The target was a GIY-YIG domain-containing protein from Roseivirga.

Target sequence: MHCVYILYSPSVNRYYVGETAFVSGRLEQHNTGFYKNASTKSASDWELFLEIECIDRSQALKVERFIKQQKSRKFIERLRSEPKIIEDILLRFS

Starting nanobody, numbered sequentially along the chain: QVQLQESGGGLVQAGGSLRLSCAASERTDSLFAMGWFRQAPGREREFLAQIRWLFGFIYYAESVKDRTTISRDNAKNTVYLEMNNLNADDTGIYFCAASDDDDDDDDEETWYWGQGTQVTVSS

The predicted pose of the binder on its target:
Amino acid sequence: MHCVYILYSPSVNRYYVGETAFVSGRLEQHNTGFYKNASTKSASDWELFLEIECIDRSQALKVERFIKQQKSRKFIERLRSEPKIIEDILLRFS
Amino acid sequence: QVQLQESGGGLVQAGGSLRLSCAASERTDSLFAMGWFRQAPGREREFLAQIRWLFGFIYYAESVKDRTTISRDNAKNTVYLEMNNLNADDTGIYFCAASDDDDDDDDEETWYWGQGTQVTVSS
């Protein structure tokens, strides 16, 4: 099972979008204090903004790319506030 | 480009509170976020709080979240910062900051800054 995750840093006002293979969303919720993405070195206040469960790596990569291609912080905010958009994206890349 | 005007700084007694305001220019229909930073002499600018335009998400720096409140008046394009239980470490220049909703933001995490307002905490 793969997830697309989105981090946000309020101090640098930046979203980071990535994907992960290792843990389901439930296991991530259980272990909220640890993130493998040390590549986010531009700030020290990164927080998990959103996590999207995908069926496999292929779907996760397509979803990740689609979100990045929008180049819109407002779009990313809508994903958290309007879960129906996430459902539509997952169907599009199913 | 957005222009920012801070007010409410000055001398405050230890244990007291501050209330700052920041009005944004008439071009606020493109605002993504407004917030507050501060800078003590010889130190880097420190994030305090921000509020988002679209869904109103609010973020605080962990060091001040227990005693800080950010709010806004959408009709006046104004944000406010309240901070309680002030001490000498809170002395510094407080900057209002704004961010535009620009689709070119991939290369910039740019905040636009006000001129800053001095807050001095005395005992």

No affinity was measured for these designs; the structures and binding outcomes are all predictions.

With R52L/F57I in CDR2, predicted affinity fell below that of the starting design, the first reference. Binder R52 had hydrogen-bonded to target Y8 and Y15 and formed a salt bridge with E77, while F57 had rested against target F49, E77 and R80. The mutant had no reliable pose, but leucine cannot supply arginine's polar bonds.

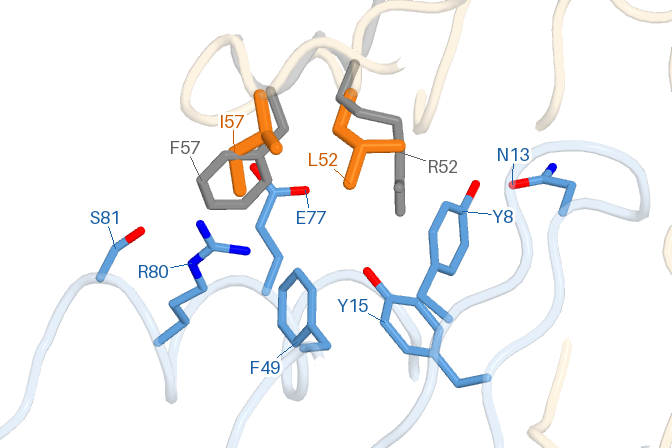
R52L/F57I near target Y8, Y15, F49 and E77, with old side chains gray, new ones orange and target residues blue. In every panel, a dashed line is a polar contact in that particular model; the text goes by what most predictions agree on, which may be fewer bonds.

Applied to the reference, F32I/F57W strongly favored predicted binding, and both swaps were kept. In CDR1, I32 retained target R73, K74 and E77 but left N13, which binder R52 now hydrogen-bonded instead of Y15. The backbone of binder D29 gained a bond to target K74. W57 met the same partners as phenylalanine, perhaps covering them better with its larger ring.

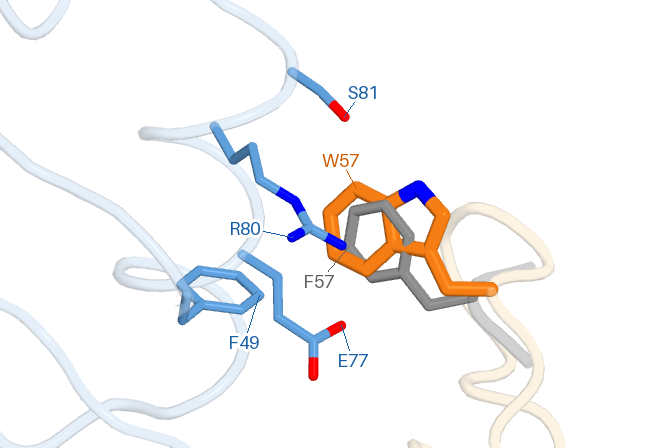
F57W beside target F49, E77 and R80.

I32Y/R52K was likely a setback. Y32 added a hydrogen bond to target E77 but left K74, as did the backbone of binder D29. K52 kept the salt bridge to target E77 and the bond to Y8, trading N13 for Y15. Preserving the charge was evidently not enough in this pairing.

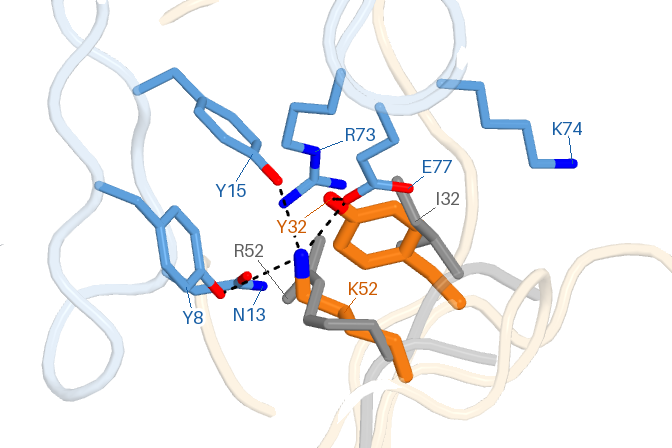
I32Y/R52K among target Y8, Y15, R73 and E77.

For R52K/Y59R, the computed call was much weaker binding, with no dependable pose. In CDR2, Y59 had lain against target Y8, P10 and E47. Arginine might have complemented that glutamate, but lacked the aromatic ring that suits packing against tyrosine and proline.

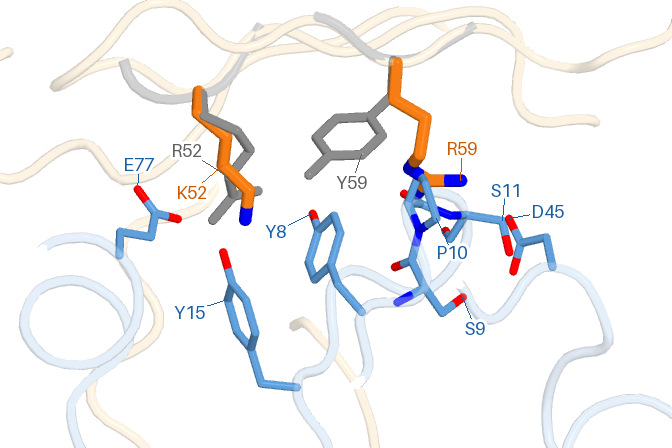
R52K/Y59R laid onto the earlier pose, near target Y8, P10 and E77.

Once S30V/L54M was in the sequence, predicted affinity was essentially unchanged, and the reference stayed. CDR1 position 30 only grazed target K74 as either residue. In CDR2, M54 lay more firmly against target K74 and R78 than leucine had, without apparent benefit.

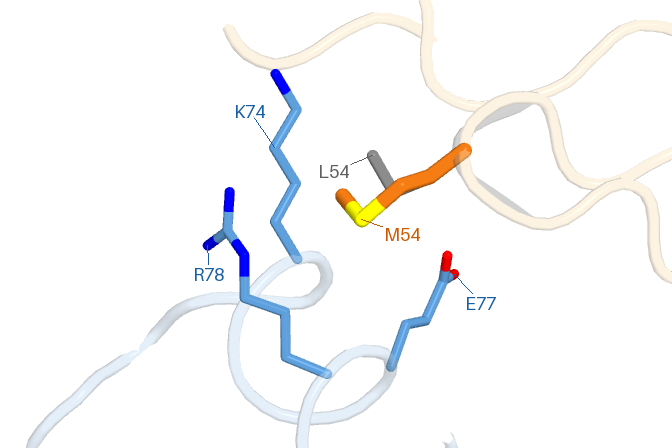
L54M beside target K74, E77 and R78.

R52G/D100S/E108I heavily disfavored modelled binding and left the pose uncertain. Glycine removed the side chain linking target Y8, N13 and E77, plausibly the main cost. In CDR3, D100 had only brushed target R73, and E108 had bonded to R14 through its backbone.

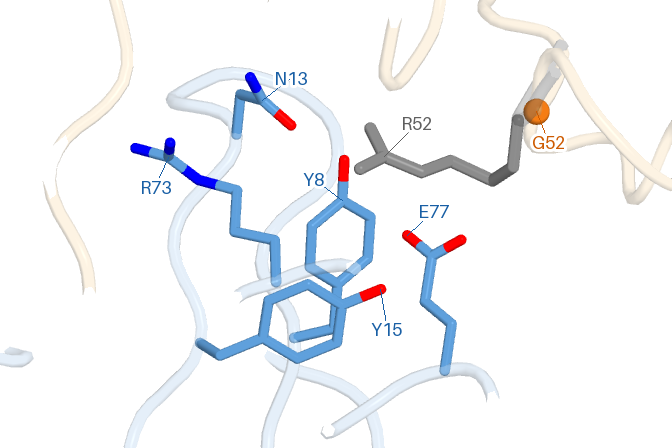
R52G laid onto the earlier pose, near target Y8, N13 and E77.

Y59H/S99Y/W111F was likely a major setback, and no pose could be trusted. Histidine offered target Y8 and P10 a smaller ring. In CDR3, a bulky tyrosine replaced the serine that had hydrogen-bonded to target N13, and phenylalanine lacked the indole NH with which W111 could reach the target's S11 backbone.

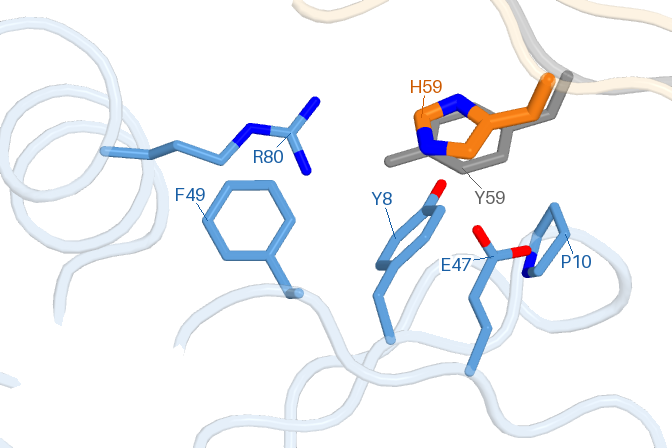
Y59H beside target Y8, P10 and E47.

The predicted call for I32L/D104S/D105E/E109A was improved binding, making it the reference. L32 held target R73 and K74 but left E77. In CDR3, A109 settled against target N13 and R14, where glutamate had made no lasting contact, and S104 brushed K71. E105 still touched target K71 but lost aspartate's salt bridge. Thinning this very acidic loop may have helped it settle, though no swap was isolated.

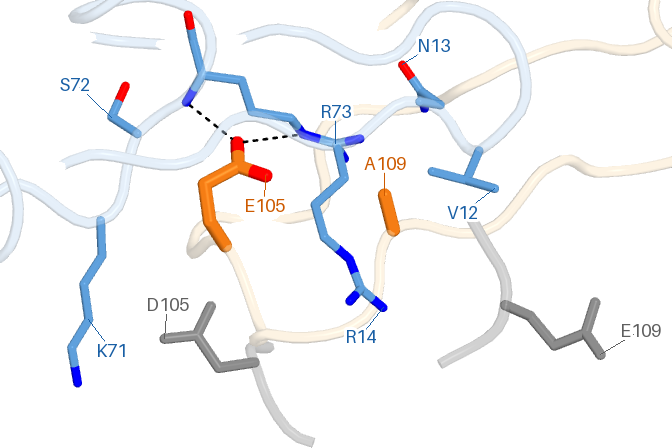
E109A and D105E near target N13, R14 and K71, with the old binder laid onto the new pose.

With Q50F/S99T/D101E, predicted affinity dropped sharply and the pose was unresolved. In CDR2, Q50 had hydrogen-bonded to target Y8 and the P10 backbone, which a phenyl ring cannot do. The other swaps, though conservative, added bulk where S99 had bonded to target N13 and R73 and D101 had met K74.

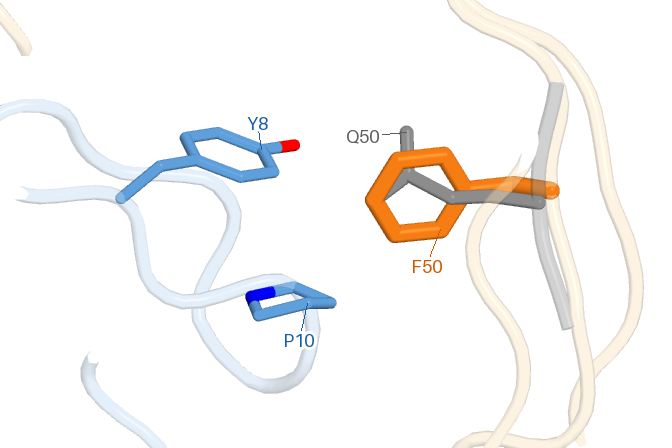
Q50F beside target Y8 and P10.

Applied to the reference, L54W/Y59R/E108Y/W111N strongly disfavored predicted binding, yielding no credible pose. L54 and E108 had touched the target only lightly. The likelier cost was losing both Y59's ring at target Y8 and P10 and W111's at S11 and N13.

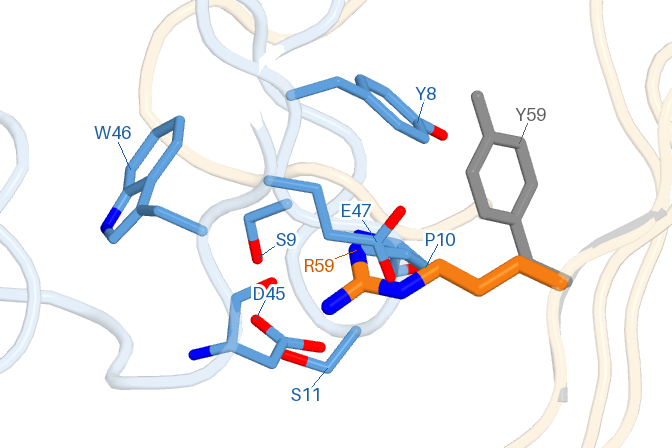
Y59R laid onto the earlier pose, near target Y8, P10 and E47.

L32Y/L54I/E105D was likely a large step back. Y32 kept target K74 but lost R73, while I54 and D105 made no persistent contact. Binder D29 lost its backbone bond to target K74, as it had with the earlier Y32, suggesting that tyrosine unsettled CDR1.

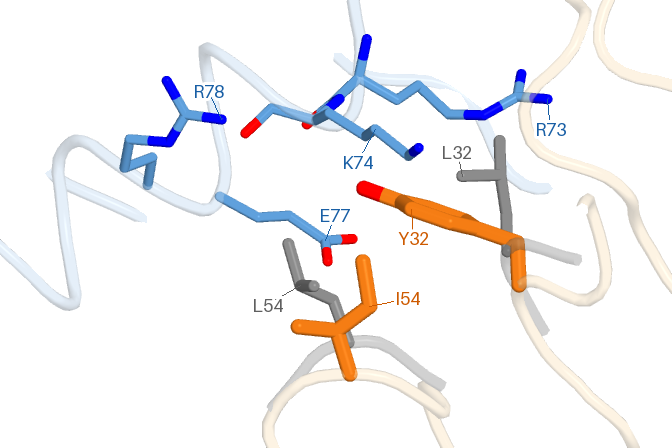
L32Y/L54I near target R73, K74, E77 and R78.

For L32N/M34L/W57I/E105D, the modelled call was greatly weakened binding. Polar N32 only skimmed target R73 and K74, and I57 lost F49 and E77, just reaching R80. D105 left target K71, while CDR1 position 34 stayed out of contact. Binder R52 also ended up near target R73, a potentially repulsive pairing.

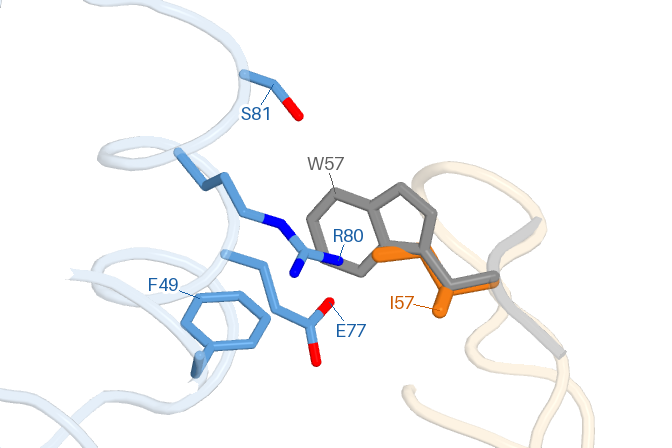
W57I near target F49, E77 and R80.

Once W53I/F55Y/D101N was in place, predicted affinity rose, and this mutant became the reference. In CDR2, Y55 kept phenylalanine's contacts with target E77, R78 and S81 and added a hydrogen bond to E82, a natural use for its hydroxyl. N101 traded contact with target K74 for a backbone bond to R73, and binder T110 gained bonds to target V12 and N13. Position 53 had no stable contact either way, so its contribution was unexplained.

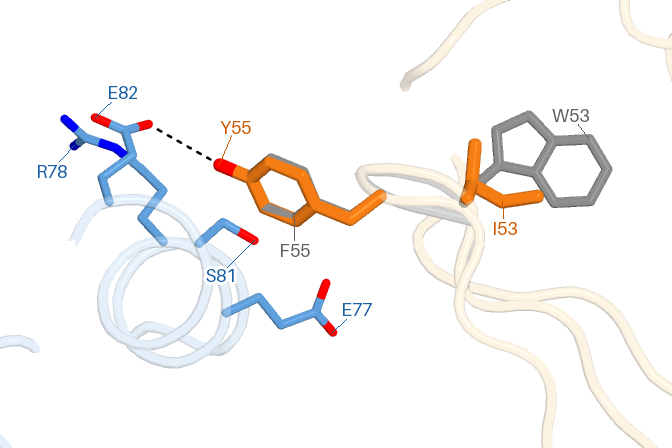
F55Y and W53I near target E77, R78, S81 and E82.

L32K/R52P/Y55F/D102S severely disfavored computed binding, with no reliable pose. Lysine put positive charge where L32 had met target R73 and K74, proline removed R52's polar bonds, and F55 lacked the hydroxyl for target E82. Serine also replaced CDR3's D102, which had hydrogen-bonded to target S72 and the R73 and K74 backbone.

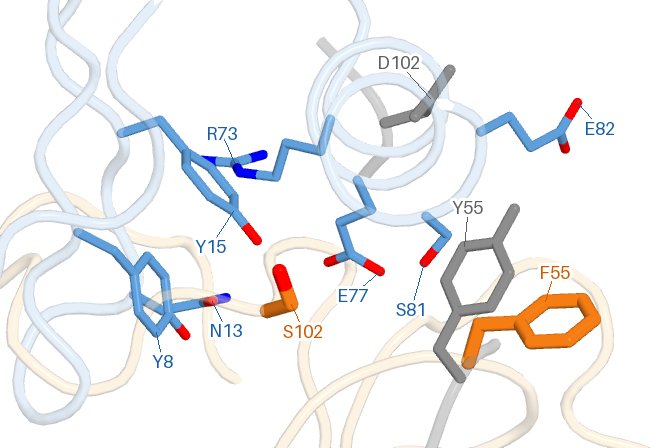
Y55F and D102S laid onto the earlier pose, with target R73, E77 and E82.

W57I/Y59V/S104P/D107R was likely far worse, and its pose was undetermined. Both CDR2 swaps traded rings on the target for small aliphatic groups. S104 had hydrogen-bonded to the backbone of target K71 and S72, but proline has neither a hydroxyl nor a backbone NH. D107R reversed the charge that had formed a salt bridge with target R14.

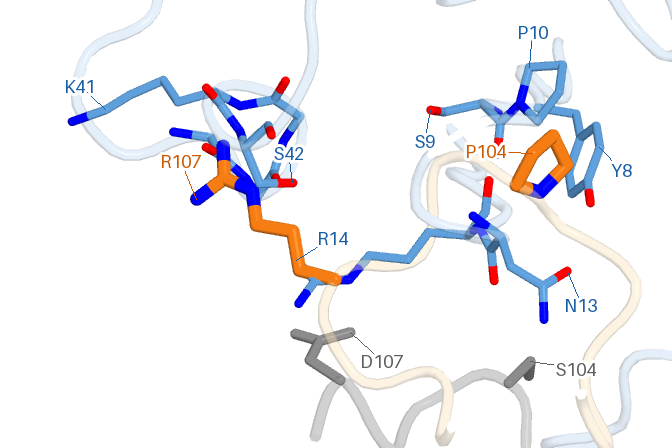
S104P and D107R laid onto the earlier pose, with target N13 and R14.

The predicted call for L32N/S104F/T110L was weaker binding. F104 reached target Y15, V17 and I76 but gave up serine's hydrogen bonds, and L110 lost threonine's bonds to V12 and N13. N32 again made only faint contact, with binder R52 again near target R73. The added hydrophobic contact apparently did not cover these losses.

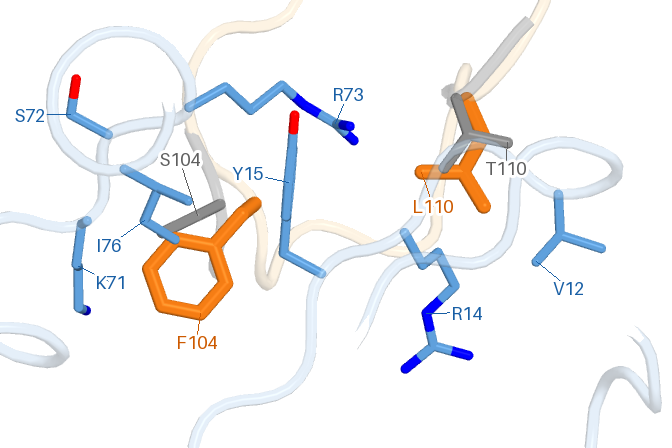
S104F and T110L near target V12, Y15, K71 and I76.

With E105W/W111Y, predicted affinity was lower. W105 extended from target K71 onto Y15, V17 and I76, while Y111 bonded to the backbone of P10 rather than S11 and left V12. Binder L32, Q50 and Y55 lost links to target R73, P10 and E82, respectively, suggesting a wider disturbance of the fit.

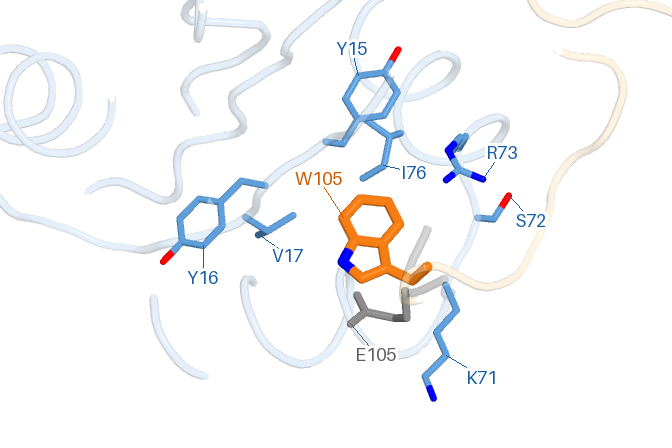
E105W among target Y15, V17, K71 and I76.

Applied to the reference, L54V/Y59N/S99V/T110I strongly disfavored predicted binding and gave no convincing pose. L54 had been peripheral, but N59 removed the ring facing target Y8 and P10. V99 and I110 replaced small hydroxyl residues that had hydrogen-bonded around target V12 and N13.

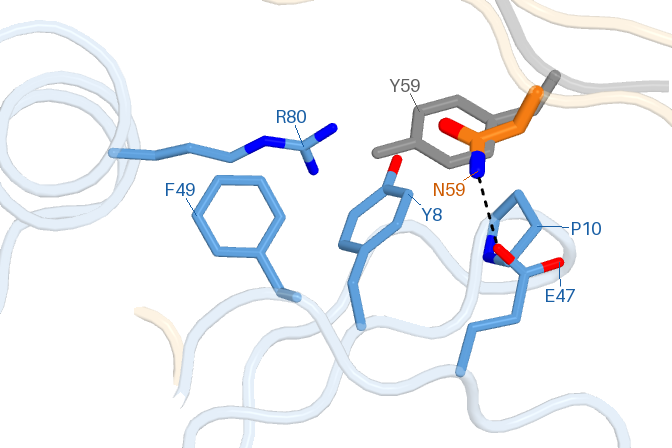
Y59N beside target Y8, P10 and E47.

The best design was the W53I/F55Y/D101N mutant, which also carried F32L/F57W/D104S/D105E/E109A relative to the start. It had a confident modelled interface and was predicted to bind far better than the starting nanobody.

Final sequence: QVQLQESGGGLVQAGGSLRLSCAASERTDSLLAMGWFRQAPGREREFLAQIRILYGWIYYAESVKDRTTISRDNAKNTVYLEMNNLNADDTGIYFCAASDNDDSEDDEATWYWGQGTQVTVSS

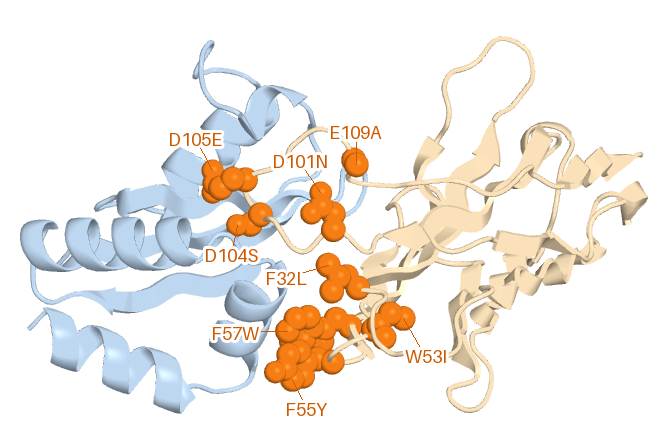
The final complex, with the target pale blue, the binder pale orange and side chains changed from the start as orange spheres.

Since swaps always came in groups, preferences at single positions remained inferences. The predictions favored a polar center in CDR2, with binder Q50 bonding to target Y8 and P10, and R52 linking Y8, N13 and E77. Around it they favored aromatics: Y55 reaching target E82, W57 over F49, E77 and R80, and Y59 on Y8 and P10, a proline also contacted by framework F47. At binder position 32, leucine or isoleucine suited the long side chains of target R73 and K74.

In CDR3, the predictions favored small hydrogen-bonding residues: S99 and T110 around target N13, and D102 and S104 along target K71 to K74. The binder's D107 supplied a negative charge for target R14, and its W111 lay along target S11 to N13. Changes to avoid, by these predictions, were replacing binder R52, Y59 or W111, shrinking position 57 to isoleucine, putting tyrosine, asparagine or lysine at 32, and trading CDR3 hydrogen bonds for hydrophobic bulk.